The starting design was a nanobody for which no binding pose on its target, an RNF31 C-terminal domain-containing protein from Euteleostomi, could be predicted with confidence. Nothing here was measured: the structures were predicted, and every effect on binding was computed from the modelled interface.

Target sequence: MAVLWPPAACPSCRFQYALTKGGCLLFSCSQCRYQFCSGCNNPYHKTVCKAAQCICPGLHAHHPRDCLFYLRDWEPPRLQALLQRSGVDFNTDPSDGSQSEACCVMEQKDDKVESPCGLRTQPGQAGLCEKHYKEYLVSLINAHSLDPAPLYEASEVIRACERYLVDTQRGGDEDEDVFLARLLKKLMEVPLGEKVPRNK

Starting nanobody: QVQLVESGGGLVQAGGSLRLSCAASGFTGSIYMMAWYRQAPGKQRELVAAIYGVVYKEYADFVKGRFTISRGNAKNTVYLQMNSLSVEDTAVYYCATRSLAGPSYVETYWGQGTQVTVSS

Computed backbone of the complex, before any changes:
């Protein structure tokens, strides 16, 4: 199968992986044992970390808002809408013209066995299962540095602001649309690759 | 069945104002974008204004602050407040939406259009 997105490399030792490990954001490099998020390459921490506002006592990472960690909850049409808004093309048909009903993305299962994903493909999802199609779309979003915040619903604007420690207090006479527009503006001023200081 | 119903068009003198409305119904999925397009005779349909998500708005350059897009109390209603109208704004105005049409698809739906005519 033709590669739909570039191979990943370990951010620590630079070993290049020929396979995409689907569905699991926690990735342990087989060469150097470094643990990182496969969506954003930020490190996983096993306990409380040195980030100033971190309160998480267990296994966690600090993901930026454009990481697969958050975007995996979006349905494919919403991810497509973000790409379309910015004029970024994406595939809906298989790039090699295949008609397989099974997703052929190669996965490294438990770091021991390499096999095709095998999940059912969906019409209009480039010959991929929904899981890998979302990963494909998010890879395009990340490659083009697209900000998902313009498409947020009200609760998502508020939660993202809270994660970045933006003041979410609404003024006494402040109209809701004015309030949300103010928050969205502040959120979009945060650099797109910036990790959240709190993992929530 | 999906329906988009525009209203508020009509004849207005240059310098005047109109408020267009669009009510969307029959959608089974989330509406990600609501927009206004226009088409003057002999020209291609062009974007006027769009609203994404809850508050993110975009306007065509020719709007120059004269038009405002907004959502109504029901999320499936969108308005276009058009001020300082000129003869060049004469066109059929179309409401458009993008929504989830099935588990894997986004579709764009169009209204029938409402005529705006600006007299000098």
């Amino acid at each position: 199968m033709a590669v739909l997105w570039p191979p990943a490399a370990c951010p620590s030792c630079r070993f290049q992986y020929a396979l995409t490990k689907g569905g699991c954001l926690l990735f342990s490099c087989s060469q150097c044992r470094y643990q990182f998020c496969s969506g954003c390459n930020n490190p996983y921490h096993k306990t409380v970390c040195k980030a100033a506002q971190c309160i998480c006592p267990g296994l966690h990472a600090h993901h930026p808002r454009d990481c697969l960690f958050y975007l995996r909850d979006w349905e494919p049409p919403r991810l497509q809408a973000l790409l379309q808004r910015s004029g970024v093309d994406f595939n809906t048909d298989p790039s090699d013209g295949s008609q397989s009903e099974a997703c052929c993305v190669m996965e490294q299962k438990d770091d021991k066995v390499e096999s095709p994903c095998g999940l059912r493909t969906q019409p209009g999802q480039a010959g991929l299962c929904e899981k890998h199609y979302k990963e494909y779309l998010v890879s395009l979003i990340n490659a083009h540095s697209l900000d998902p915040a313009p498409l947020y619903e009200a609760s998502e604007v508020i939660r993202a602001c809270e994660r970045y420690l933006v003041d979410t207090q609404r003024g006494g006479d402040e109209d809701e649309d004015v309030f949300l527009a103010r928050l969205l503006k502040k959120l979009m001023e945060v650099p797109l690759g910036e990790k959240v200081p709190r993992n929530k | 069945q999906v329906q988009l119903v525009e209203s508020g068009g009509g004849l207005v003198q240059a310098g005047g104002s109109l408020r267009l409305s669009c009510a969307a119904s029959g959608f089974t999925g989330s509406i990600y974008m609501m927009a206004w397009y226009r088409q003057a005779p002999g020209k291609q349909r062009e974007l006027v204004a769009a609203i994404y998500g809850v508050v993110y708005k975009e306007y065509a350059d020719f709007v120059k602050g004269r038009f405002t897009i907004s959502r109504g109390n029901a999320k499936n209603t969108v308005y276009l407040q058009m001020n300082s109208l000129s003869v060049e704004d004469t066109a059929v105005y179309y409401c458009a939406t993008r929504s989830l049409a099935g588990p894997s698809y986004v579709e764009t739906y169009w209204g029938q259009g409402t005529q705006v005519t600006v007299s000098s």

Residues were numbered sequentially along each chain, without an antibody numbering scheme. Each mutant was built on and compared with the reference, meaning the best design up to that point.

With Y32L, in CDR1, computed binding went down. Neither the starting design nor this mutant could be placed reliably on the target, so no contacts explained why leucine did worse than the aromatic tyrosine. The starting design remained the reference.

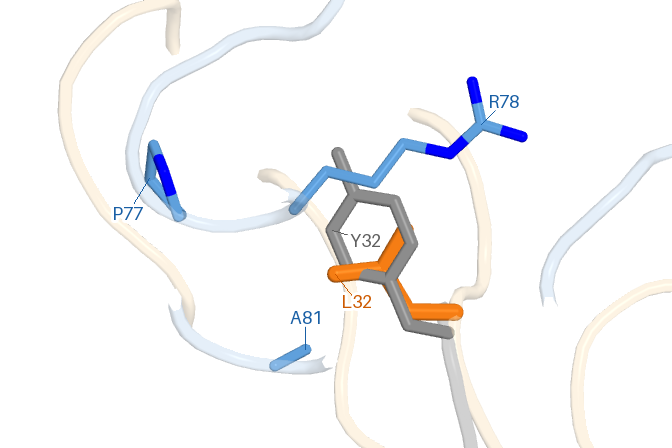
Y32L is shown with target Pro77, Arg78 and Ala81, with the old side chain in gray, the new one in orange and the target residues in blue. Dashes in these pictures mark polar contacts in a single prediction; the description keeps to bonds found in a majority of the models.

R98Q, in CDR3, sent computed binding sharply up. The nanobody now took a well-defined pose, in which its Gln98 formed a hydrogen bond to Gln84 on a target helix. That stretch of the target also carries Arg78 and Arg85, so a long, positive arginine may have been unwelcome where a shorter, neutral amide could pair with another amide. This mutant became the reference.

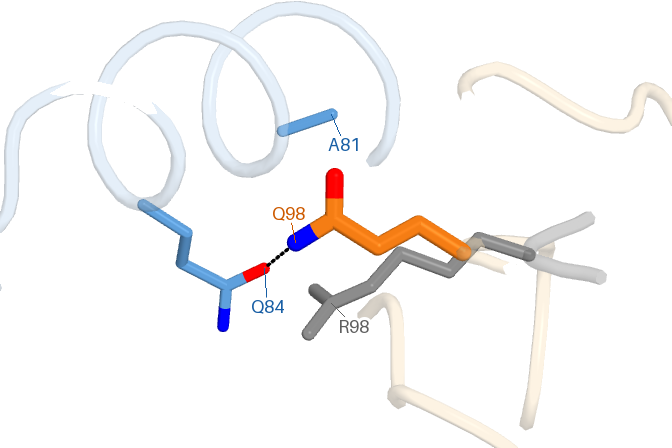
R98Q is shown beside target Ala81 and Gln84.

Computed binding fell steeply with V54K, in CDR2. The nanobody's Val54 had rested against target Glu153, and with lysine the pose became uncertain. A nearby glutamate might seem to invite a positive charge, but the result suggested that this spot could not house a long, charged side chain. Valine stayed.

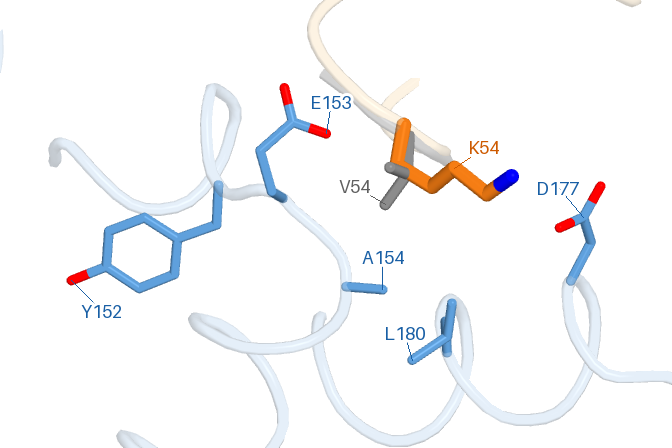
V54K is shown among target Tyr152, Glu153, Ala154, Asp177 and Leu180.

G53L, one position earlier, lowered computed binding. Gly53 had only grazed target Pro150, Leu151 and Tyr152, whereas the new leucine packed against Leu151. The added contact did not pay off, perhaps because CDR2 needed the small size or backbone freedom of glycine to lie close to the target. The change was dropped.

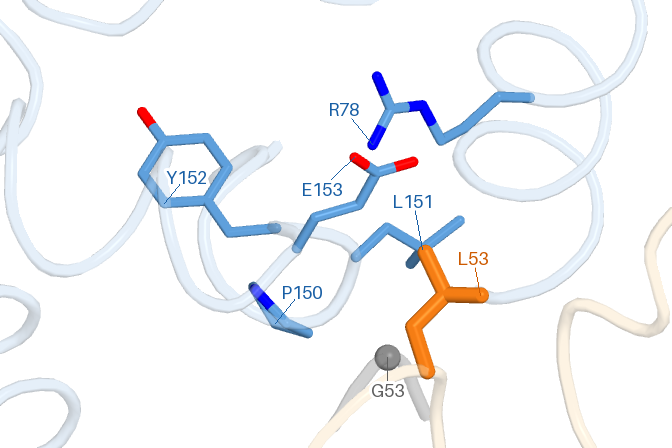
G53L is shown with target Arg78, Pro150, Leu151, Tyr152 and Glu153.

For the triple mutant Y32R/Y56D/L100F, computed binding went far down, and the reference stood. In the reference, the nanobody's Tyr32 lay against target Pro77, Arg78 and Ala81, and its Leu100 against Pro77. Its Tyr56 hydrogen-bonded to target Arg85 and packed against that residue, Pro150, Leu184 and Met188. The mutant had no dependable pose. Replacing two well-packed rings with charged groups was a plausible cause, although the three changes could not be separated.

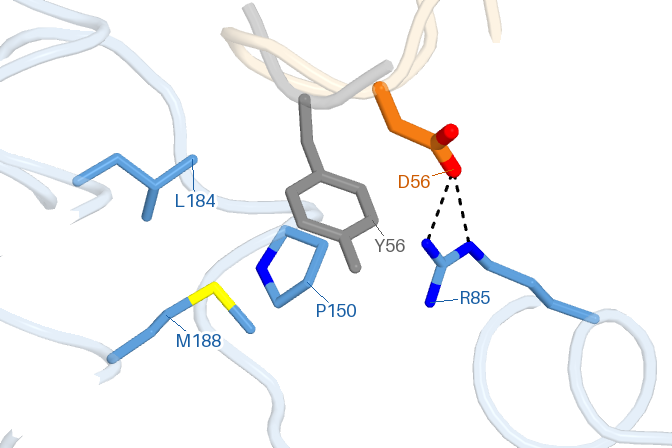
Y56D is shown with target Arg85, Pro150, Leu184 and Met188.

M33Q, in CDR1, brought computed binding down and was not kept. Neither methionine nor glutamine held a consistent contact with the target, so the interface offered no direct explanation. Met33 may have helped support the nanobody's own loops.

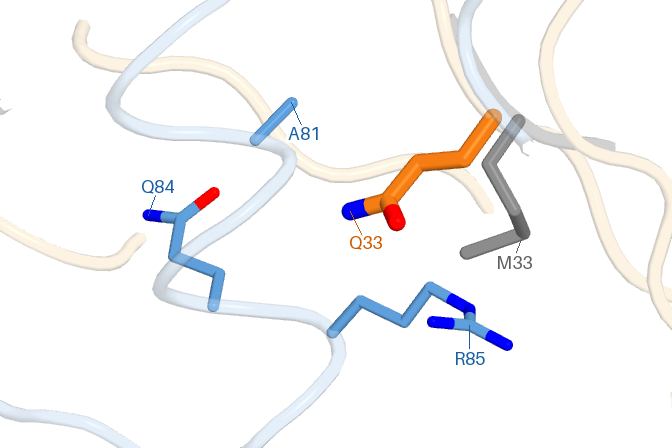
M33Q is shown with target Ala81, Gln84 and Arg85.

Y56F left computed binding essentially unchanged. Phenylalanine kept the packing against target Pro150, Leu184 and Met188, while giving up both the hydrogen bond and the packing with Arg85. This implied that the ring on the hydrophobic patch mattered more than the hydroxyl. With nothing gained, the reference kept Tyr56.

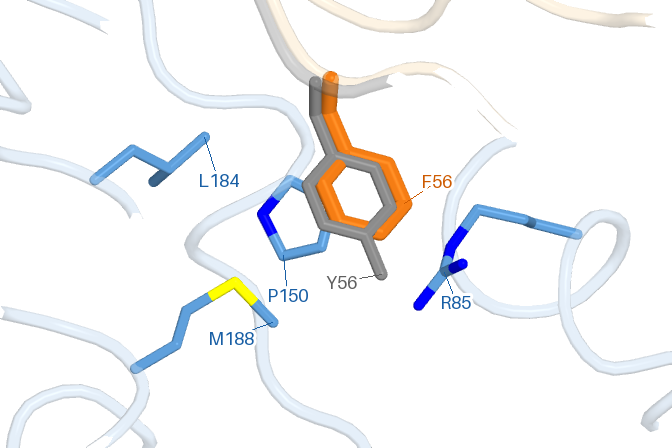
Y56F is shown against target Arg85, Pro150, Leu184 and Met188.

With V54T, computed binding went down. Threonine, close to valine in shape, replaced the packing against target Glu153 with a hydrogen bond to it, while the nanobody's neighbouring Val55 lost its contacts with target Asp177 and Ala181. The new bond may have drawn the loop away from that helix, and a polar group also has to give up water to make such a bond. The reference was unchanged.

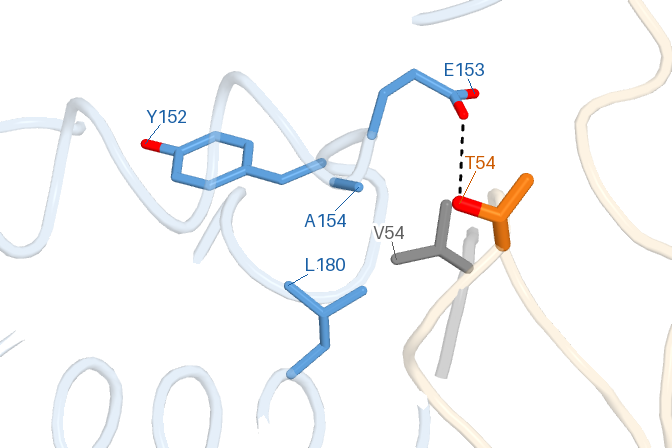
V54T is shown with target Tyr152, Glu153, Ala154 and Leu180.

T108Q, in CDR3, reduced computed binding and was set aside. Position 108 had no persistent target contact with either side chain, but the hydrogen bond from nanobody Gln98 to target Gln84 disappeared. The effect was probably indirect, through a shift in how CDR3 was held.

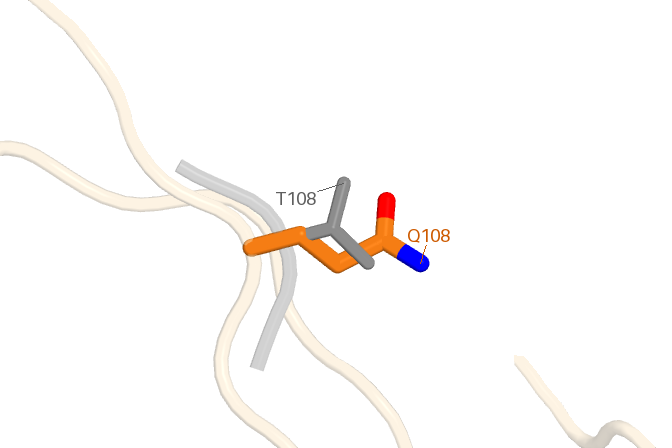
T108Q is shown with no target residue near enough to be drawn.

Computed binding dropped a long way with V54F/Y56L/L100V, which was discarded. The original residues had touched target Glu153, the patch around Leu184, and Pro77, respectively, and the mutant no longer settled into a clear pose. Extra bulk at nanobody position 54 and loss of the ring at 56 were both reasonable suspects, but none of the changes was tested alone.

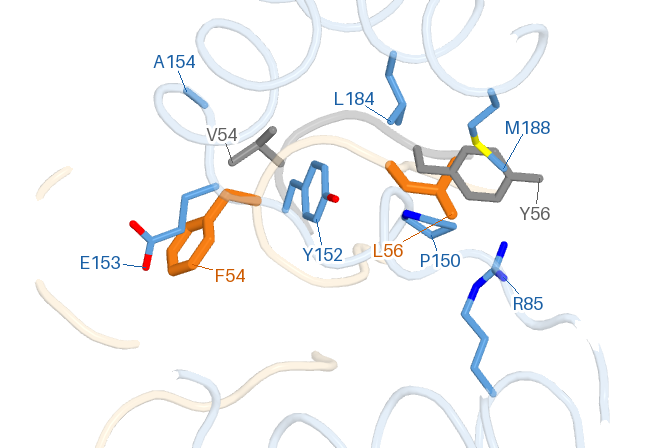
Y56L and V54F are shown with target Arg85, Pro150, Tyr152, Glu153, Ala154, Leu184 and Met188.

Y52E, in CDR2, drove computed binding far down. The nanobody's Tyr52 had packed against target Arg85 and Leu151, and with glutamate the pose could not be trusted. Although glutamate can pair with arginine, it lacks a broad face to lay against leucine and the arginine side chain, which was probably what this site needed. Tyrosine was retained.

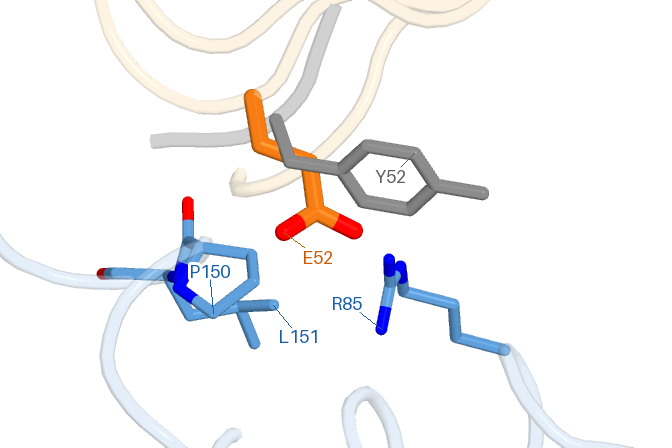
The Y52E mutant, laid onto the earlier design's pose, is shown with target Arg85, Pro150 and Leu151.

With P103S, in CDR3, computed binding went up. Neither proline nor serine made lasting contact with the target, yet new hydrogen bonds appeared elsewhere: from nanobody Ser30 to target Glu153, and between the backbones of nanobody Val54 and target Tyr152. Removing proline's constraint on the backbone may have let the whole nanobody seat itself better. This mutant, carrying R98Q/P103S, became the reference.

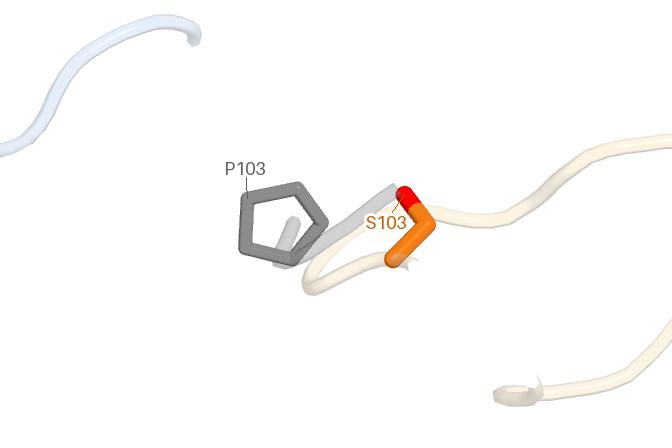
P103S is shown without target residues, as none lay close enough to draw.

V106L made no appreciable difference to computed binding. Like valine, leucine packed against target Pro77, Gln80 and Ala81 and kept a backbone hydrogen bond to Gln80. It also reached target Gln84, but the nanobody's Leu100 lost its packing on Pro77, and the gain and loss may have cancelled. The reference kept Val106.

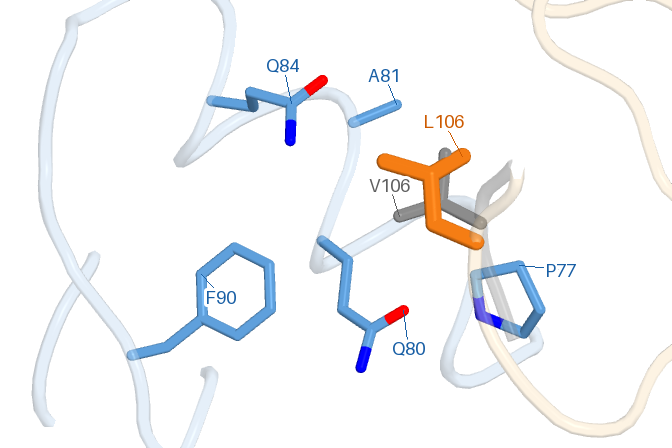
V106L is shown with target Pro77, Gln80, Ala81, Gln84 and Phe90.

V106Y, at the same position, took computed binding sharply down. Tyrosine touched the same target residues as leucine had, but the backbone hydrogen bond to Gln80 was gone. So were the hydrogen bonds gained with P103S and the contact between nanobody Tyr32 and target Ala81. The large ring seemed to have levered the nanobody out of position, and the change was not kept.

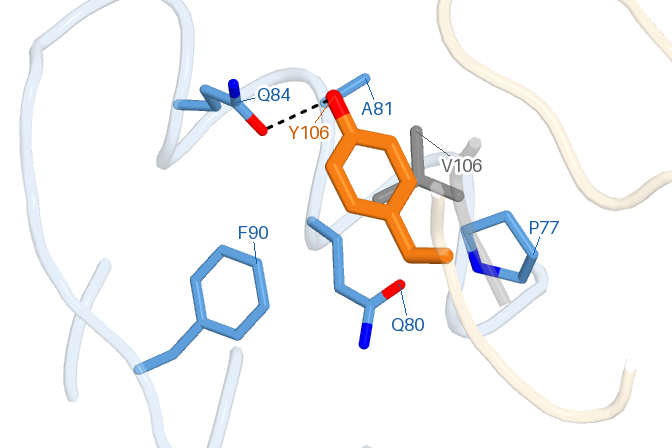
V106Y is shown beside target Pro77, Gln80, Ala81, Gln84 and Phe90.

Computed binding rose with V54A/V55I/V106L, which became the reference. The nanobody's Ala54 kept the backbone hydrogen bond with target Tyr152 and packed against Glu153 and Ala154, where valine had most recently touched Ala154 and Leu180. Its Ile55 covered the same target residues as Val55 (Asp177, Leu180, Ala181 and Leu184), and its Leu106 again reached Gln84. The gain came despite the loss of the hydrogen bond from nanobody Ser30 to target Glu153 and of the packing of nanobody Leu100 on Pro77.

Because V106L alone had been neutral, the CDR2 changes probably contributed, perhaps through a closer fit at 54 and fuller hydrophobic packing at 55. Their separate effects, and any cooperation with Leu106, remained unresolved.

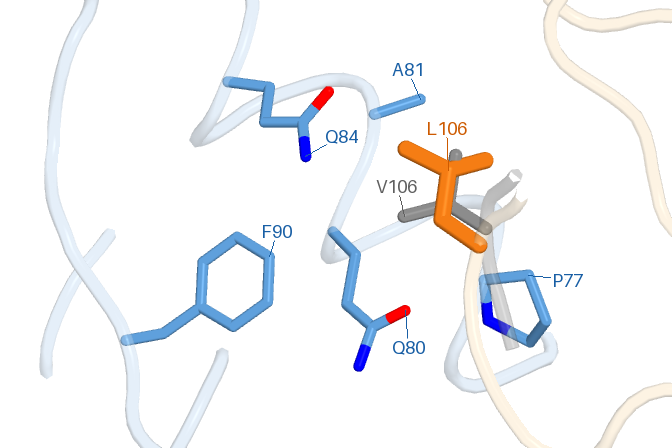
V106L, as part of the triple mutant, is shown with target Pro77, Gln80, Ala81, Gln84 and Phe90.

L100A raised computed binding and was carried into the reference. The nanobody's Leu100 had been only brushing target Pro77, whereas the smaller alanine packed against it. Leu100 had lost that packing both times Leu106 was introduced, so the two leucines may have crowded each other, and a methyl group may have let the loop come closer.

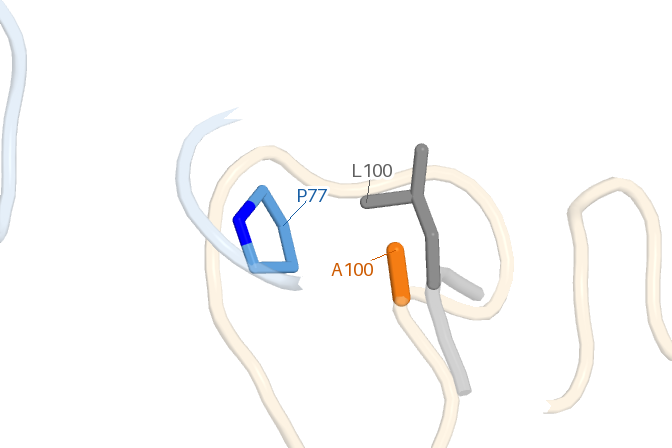
L100A is shown next to target Pro77.

With L106I, computed binding held level. Isoleucine preserved the packing against target Pro77, Gln80 and Ala81 and the backbone hydrogen bond to Gln80, but did not reach Gln84. As with the comparison of valine and leucine, this suggested that the extra reach counted for little. Leu106 stayed.

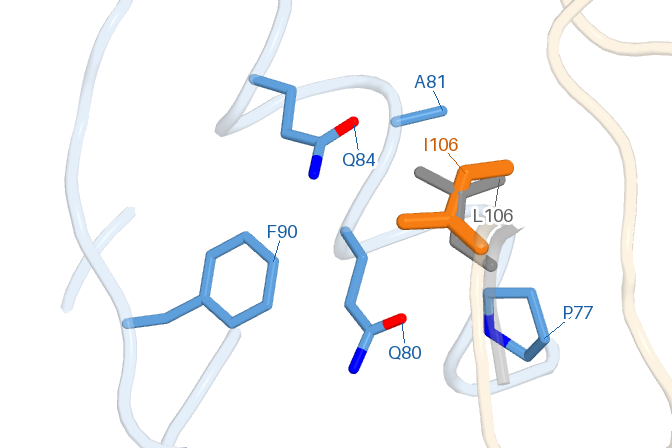
L106I is shown with target Pro77, Gln80, Ala81, Gln84 and Phe90.

Y32W/Y52E/Y105W sent computed binding far down and was rejected. In the reference, nanobody Tyr32 lay on target Pro77, Arg78 and Ala81, Tyr52 on target Arg85 and Leu151, and Tyr105 on target Gly124. The mutant could not be positioned with any certainty. Y52E alone had done similar damage to an earlier reference and could have accounted for this result, so little was learned about either tryptophan.

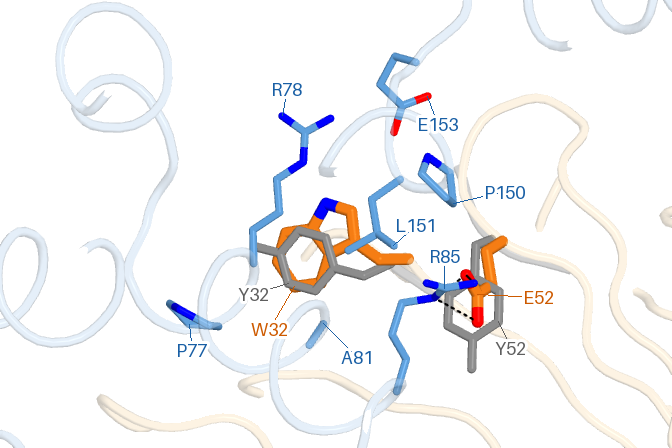
Y32W and Y52E are shown with target Pro77, Arg78, Ala81, Arg85, Pro150, Leu151 and Glu153.

The best design of the series was the reference reached with L100A, which carried V54A/V55I/R98Q/L100A/P103S/V106L. Its computed binding was far above that of the start, and its interface was predicted with confidence.

Final nanobody: QVQLVESGGGLVQAGGSLRLSCAASGFTGSIYMMAWYRQAPGKQRELVAAIYGAIYKEYADFVKGRFTISRGNAKNTVYLQMNSLSVEDTAVYYCATQSAAGSSYLETYWGQGTQVTVSS

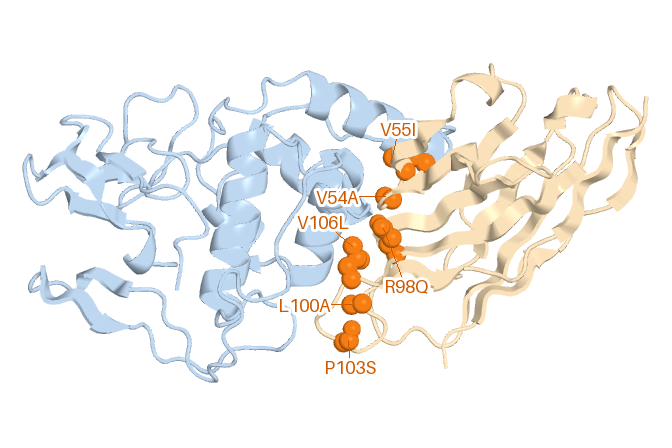
The whole final complex is shown with the target in pale blue, the nanobody in pale orange and the side chains that differ from the start as orange spheres.

Overall, the predictions favored a binder that covered two neighbouring target surfaces. Along the helix from target Pro77 to Arg85, they favored a neutral glutamine at nanobody position 98, hydrogen-bonded to Gln84, with Tyr32 and a small Ala100 against the Pro77 end. Position 106 suited a medium aliphatic side chain that preserved the backbone hydrogen bond to target Gln80. Nanobody Glu58 formed a salt bridge with target Arg85 and Tyr105 touched target Gly124, though neither was tested alone.

On the second surface, formed by target Pro150 to Ala154 and the helix from Asp177 to Met188, the predictions favored a close-fitting, largely nonpolar CDR2. That meant tyrosine at 52, glycine at 53, a small nonpolar residue at 54 with its backbone bonded to target Tyr152, a branched aliphatic residue at 55, and tyrosine or phenylalanine at 56. Away from the contacts, they preferred serine to proline at 103 and left Met33 and Thr108 in place.

The choices to avoid in the nanobody, as judged by predicted binding, were arginine at 98, glutamate at 52, lysine or threonine at 54, leucine at 32 or 53, and a ring as large as tyrosine's at 106. An added contact or hydrogen bond brought no predicted benefit when it came at the expense of the fit around it.